A tryptophan on a loop was the landmark of this site on an RNA 2',3'-cyclic phosphodiesterase from Burkholderiales. A valine and a proline followed it closely, and a second, proline-rich loop lay alongside. The binder was a 68-residue minibinder. All structures and outcomes here were computed, and none was measured in an assay.

Target sequence, possibly one domain of the protein: MQTESSDGTSPARLFVGLWPDETVRDALFACAERWTWPPGARRVPRNKLHLTLFFLGAVPRERVAALEQGLALPAADGFELQLQRAEVWPNEVAVLRPLAVPPGLQLLHERLHGALAELGIAPSRERWLPHLTLARRARWAVPCDARPPIRWAVRGHALIESTPSSAYRVLREYR

Starting binder: MYDFEKYVPDFKKWKKEDLVEFAERLVKQFKNEGMDKEYIKEIIKIIMAAAKDFPDPDEIKEKLKSML

In the starting model, the binder's Pro9 and Trp14 lay against that tryptophan, Trp140. The binder's first helix ran along target residues Trp35 to Pro39 and reached across to Val142, Pro143 and Cys144. Each round edited the best binder so far, called the reference, and was compared with it.

Round 1 made the edit E33Q, which was predicted to be helpful. The binder's Glu33, in the first helix, had rested against the target's Cys144, whereas glutamine only grazed Cys144 and Pro143. Elsewhere, binder Tyr2 left the target's Val142 and Pro143 for Val88 and Trp140, hydrogen-bonding to the Trp140 backbone. Removing a charge beside uncharged residues may have helped, as may the new seat for Tyr2. This design became the reference.

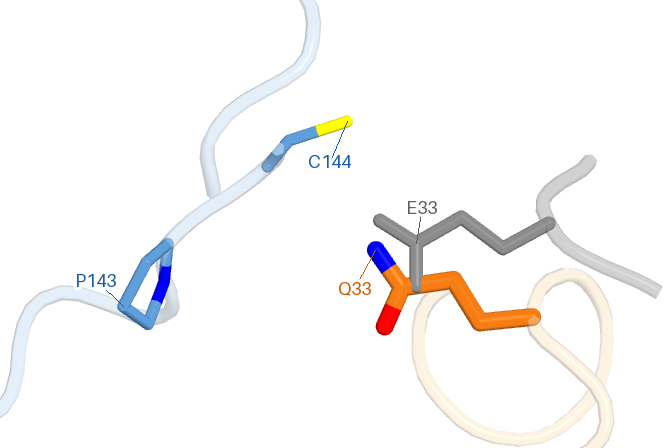
E33Q beside the target's Pro143 and Cys144, with the old side chain in gray, the new one in orange and target residues in blue. In every panel, a dashed line is a polar contact in that particular model; the text follows the consensus of the predictions, so the two can differ.

In round 2, Q29L was expected to reduce affinity sharply. Gln29, in the binder's first helix, had hydrogen-bonded to the target backbone at Thr36, Val142 and Pro143, and to the Thr36 side chain. With leucine, no reliable pose emerged. Leucine is similar in bulk but has no amide, so it presumably could not tie the two target loops together. The edit was dropped.

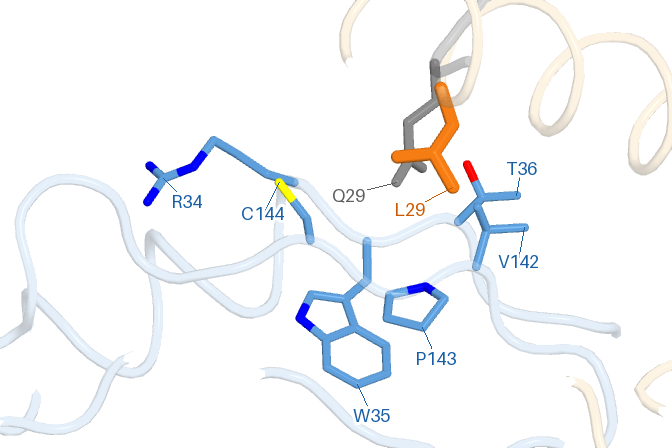
Q29L laid onto the earlier pose, with target residues Arg34 to Thr36 and Val142 to Cys144.

Round 3 combined Y7A/L26A, and the pair was expected to enhance affinity. In the binder's opening loop, alanine at position 7 gave up the tyrosine's contact with target Pro90 but kept the backbone hydrogen bond to Arg139. Binder Val8 gained a backbone bond to that arginine too. In the first helix, Leu26 had leaned on the target's Val142, while alanine just brushed Val142 and Thr36. Smaller side chains may have let the binder settle closer, though neither edit could be credited alone. Both were carried forward.

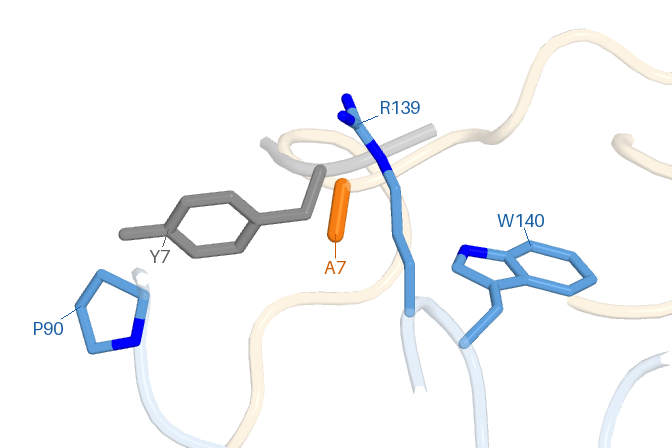
Y7A with the target's Pro90, Arg139 and Trp140.

A7M/I43A, in round 4, was predicted to be harmful. Methionine lay against the target's Glu92 and Arg139, but position 7 lost its backbone bond to Arg139. In the binder's second helix, Ile43 had touched target Trp140; alanine made no lasting contact, and binder Ile46 lost the ring as well. The binder's Lys13 also came near the target's Arg137, a like charge. Any of these could have contributed, and the reference stood.

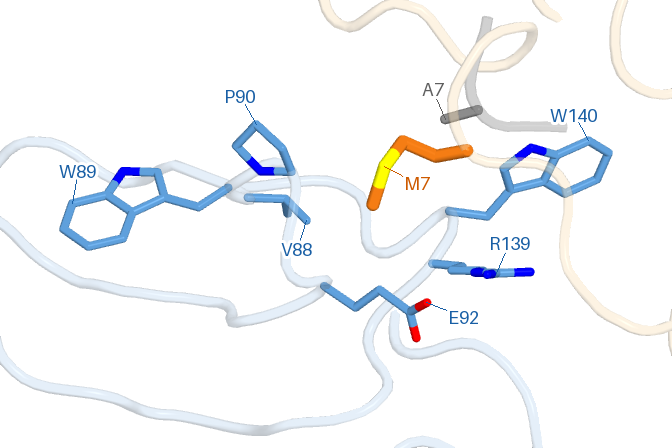
A7M with target residues Val88 to Pro90, Glu92, Arg139 and Trp140.

Round 5 tried Q29L on the current reference, and the predicted harm was again large. Glutamine's hydrogen bonds and its contacts with the target's Trp35 and Val142 gave way to a model with no dependable pose. The alanines at binder positions 7 and 26 had evidently not eased the need for the amide.

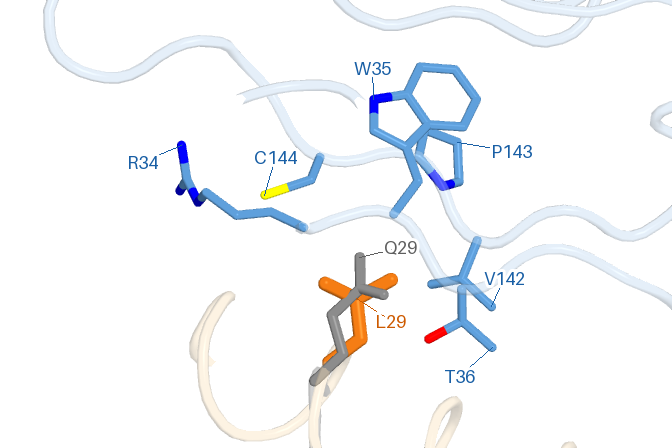
Q29L overlaid on the reference pose, with target residues Arg34 to Thr36 and Val142 to Cys144.

Round 6 tested Y2I, for which a steep fall in affinity was expected. Near the start of the binder chain, Tyr2 had touched the target's Val88 and Trp140 and hydrogen-bonded to the Trp140 backbone. Isoleucine kept only Val88, and binder Phe4 lost target Val142. A new backbone bond from binder Ala7 to Trp140 did not compensate. The position seemed to need tyrosine's reach and hydrogen bonding as well as its nonpolar surface. Tyr2 stayed.

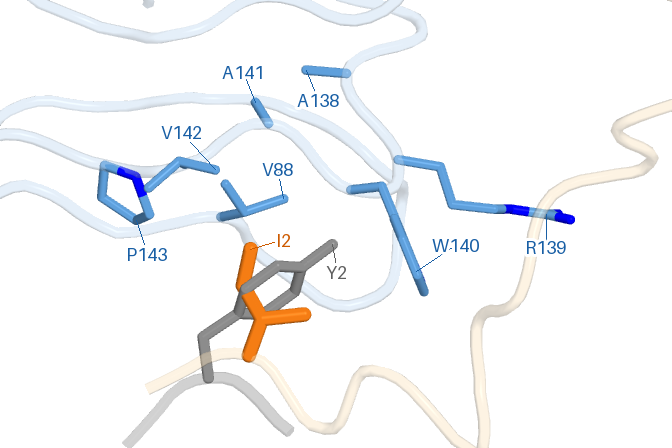
Y2I with the target's Val88 and Ala138 to Pro143.

P9Q, in round 7, was predicted to be harmless but brought no gain. The binder's loop proline had lain against target Trp140, and glutamine found no stable partner. The pose shifted: binder Tyr2 and Phe4 lost their hydrogen bonds to Trp140, while Ala7 met that ring and binder Trp14 and Phe22 reached the target's Gly40 and Pro39, respectively. The new contacts may have offset the lost ones. The reference was retained.

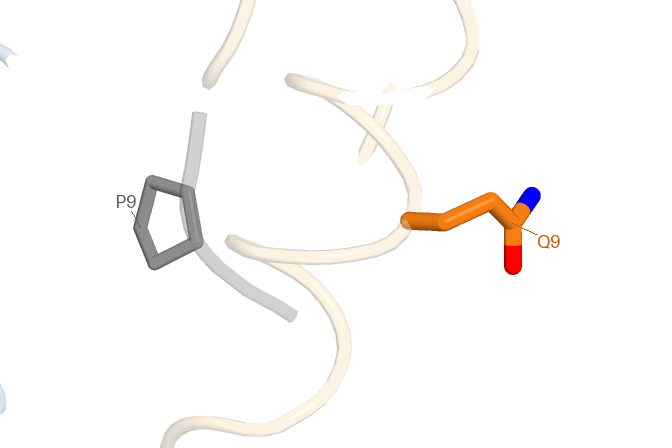
P9Q with the old binder laid onto the new pose and no target residue near enough to draw.

Round 8 introduced F11V, which was predicted to be very harmful. Both phenylalanine and valine at this binder loop position touched target Trp140, and binder Val8 and Trp14 gained contact with it. However, binder Phe4 lost the target's Val142, and Ala7 lost its bond to Arg139. The contacts did not readily explain so large a drop; the aromatic ring may have braced the binder's own loop. Phe11 was kept.

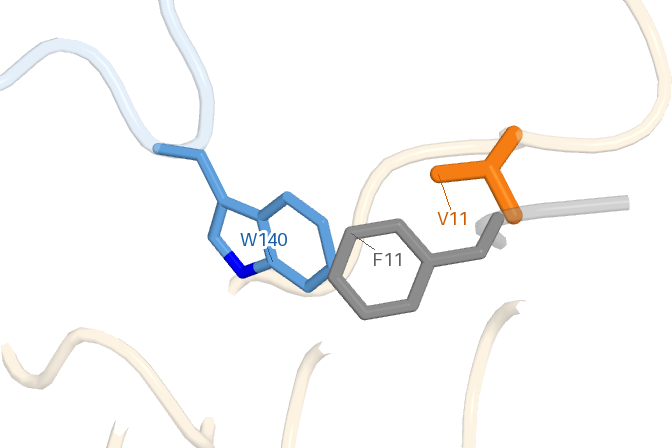
F11V beside the target's Trp140.

In round 9, I43V was expected to reduce affinity. Shorter by a single carbon, valine no longer held contact with target Trp140, and binder Ile46 lost it too. Binder Phe4 and Ala7 also let go of the target's Val142 and Arg139, although binder Trp14 gained a hydrogen bond to the Pro39 backbone. As with alanine in round 4, shortening this side chain appeared to open the nonpolar wall around the tryptophan. Isoleucine remained.

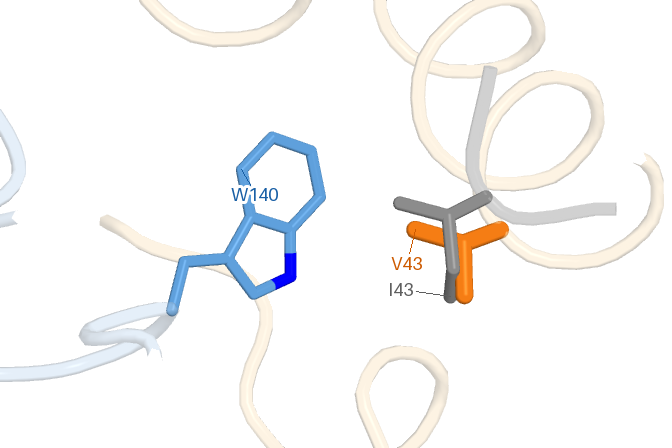
I43V beside the target's Trp140.

Q29N followed in round 10 and was predicted to be harmful, though less so than leucine. Asparagine still hydrogen-bonded to the target's Thr36 side chain and Val142 backbone, and added the Arg34 backbone. It lost the backbone bonds to Thr36 and Pro143 and the contact with Trp35. The shorter amide apparently bridged the loops less fully, and it was not adopted.

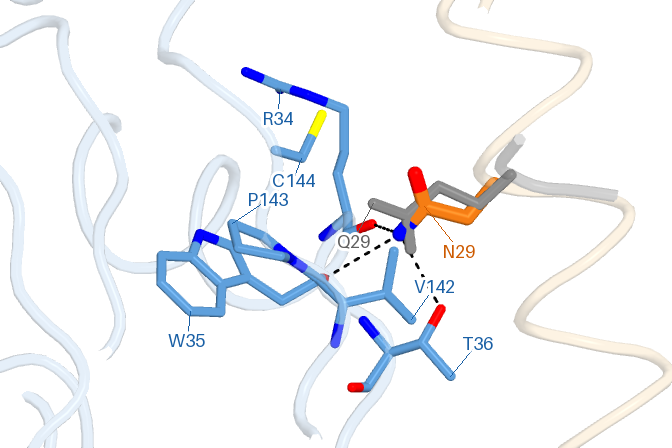
Q29N with target residues Arg34 to Thr36 and Val142 to Cys144.

For A26N, in round 11, the expected loss of affinity was large. The binder's alanine had only skimmed the target's Thr36 and Val142, yet asparagine left no trustworthy pose. Size alone was an unlikely cause, since leucine had occupied this position earlier. More probably, a polar amide was poorly satisfied next to the valine. Ala26 stayed.

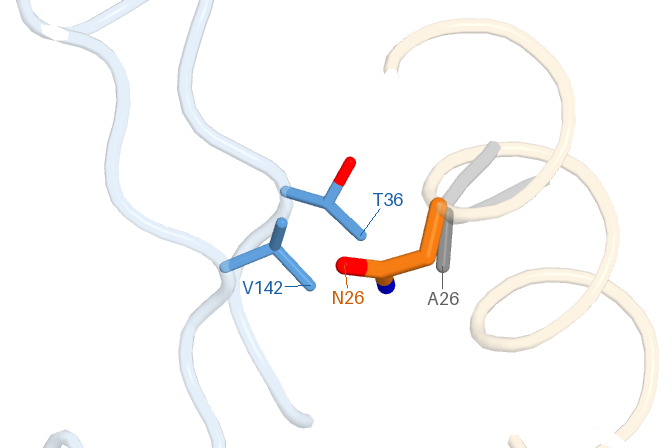
A26N laid onto the reference pose, with the target's Thr36 and Val142.

Round 12 made Q29A, with a strongly harmful prediction. Alanine lost the glutamine's hydrogen bonds and retained only faint contact with the target's Thr36 and Val142. Taken with leucine and asparagine, this suggested that binder position 29 needed both an amide and the length to place it. The reference was unchanged.

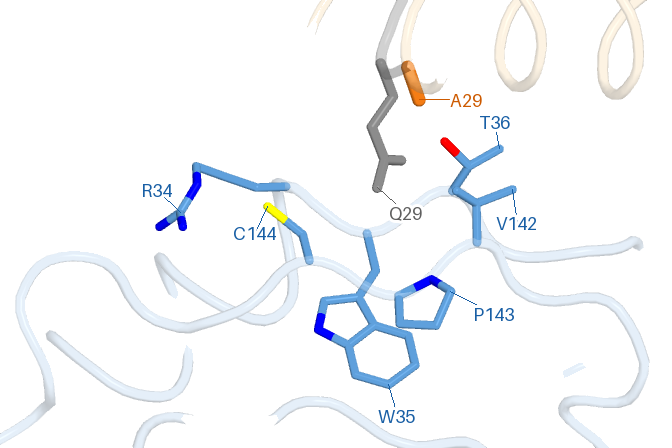
Q29A with target residues Arg34 to Thr36 and Val142 to Cys144.

In round 13, D18E was expected to leave affinity about where it was. Aspartate and glutamate both rested against the target's Pro39 from the binder's first helix. The edit kept the charge, and the extra length found no new partner. It was not carried forward.

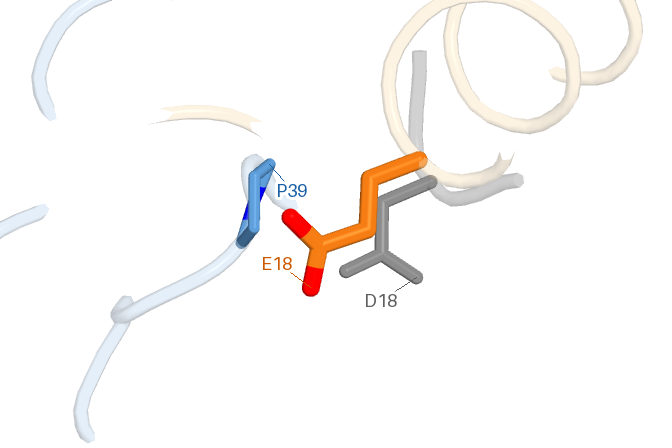
D18E beside the target's Pro39.

Round 14 tried I46W, and the predicted affinity dropped greatly. Ile46, in the binder's second helix, had touched target Trp140, but the bulkier tryptophan made no consistent target contact. Binder Phe4 lost both its contact and its backbone bond with Trp140, and Tyr2 moved from the target's Val88 to Val142. The large ring probably did not fit and disturbed the surrounding residues. Ile46 was retained.

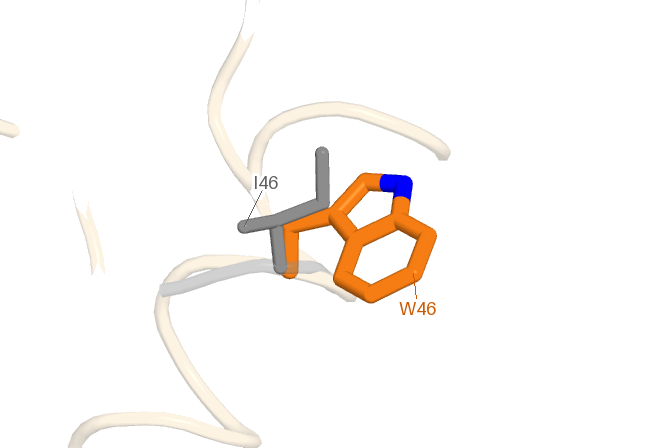
I46W with the old binder laid onto the new pose and no target residue within drawing range.

Round 15 made F22Y, which was expected to enhance affinity. Phe22, in the binder's first helix, had touched the target's Thr36, Trp37, Pro38 and Trp140. Tyrosine exchanged Trp37 for Val142, kept the others, and added a hydrogen bond to the Trp140 backbone. Its hydroxyl plausibly satisfied a polar backbone group while the ring preserved the nonpolar fit. This design became the reference.

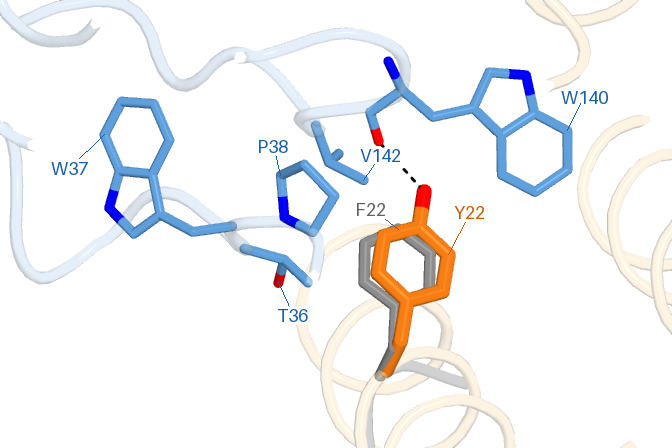
F22Y with the target's Thr36, Trp37, Pro38, Trp140 and Val142.

The best design overall carried Y7A/F22Y/L26A/E33Q. Its interface was modelled with confidence, and it was predicted to bind far better than the starting binder.

Final binder: MYDFEKAVPDFKKWKKEDLVEYAERAVKQFKNQGMDKEYIKEIIKIIMAAAKDFPDPDEIKEKLKSML

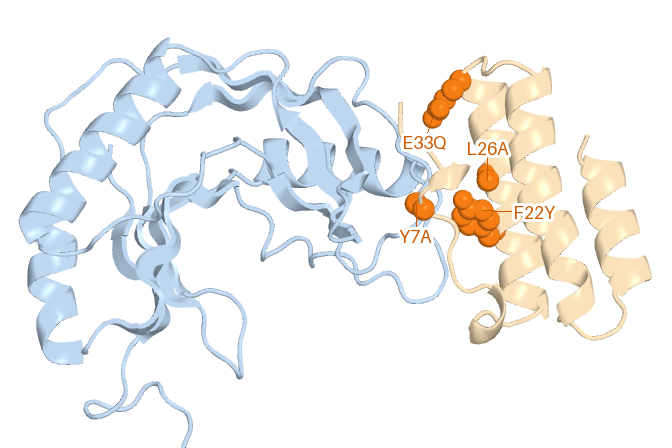
The final complex, with the target in pale blue, the binder in pale orange and the side chains that differ from the start as orange spheres.

The predictions favored a binder that enclosed the target's Trp140 in well-fitted nonpolar side chains and hydrogen-bonded to the nearby loop backbone. On the binder, that meant tyrosines at 2 and 22, which did both jobs, phenylalanine at 11, and isoleucines at 43 and 46. Binder Phe4 and Ala7 added backbone bonds to the target's Trp140 and Arg139. They also favored glutamine at binder position 29, long and polar enough to link the target's Thr36 with Val142 and Pro143.

Neutral glutamine was preferred to glutamate at binder position 33, and alanines at 7 and 26 were favored as a pair. Positions 9 and 18 tolerated the substitutions tried. The predictions argued against shortening or removing the amide at 29, placing a polar amide at 26, trading the aromatic rings at 2 or 11 for branched aliphatic side chains, shrinking Ile43, or enlarging Ile46 to tryptophan.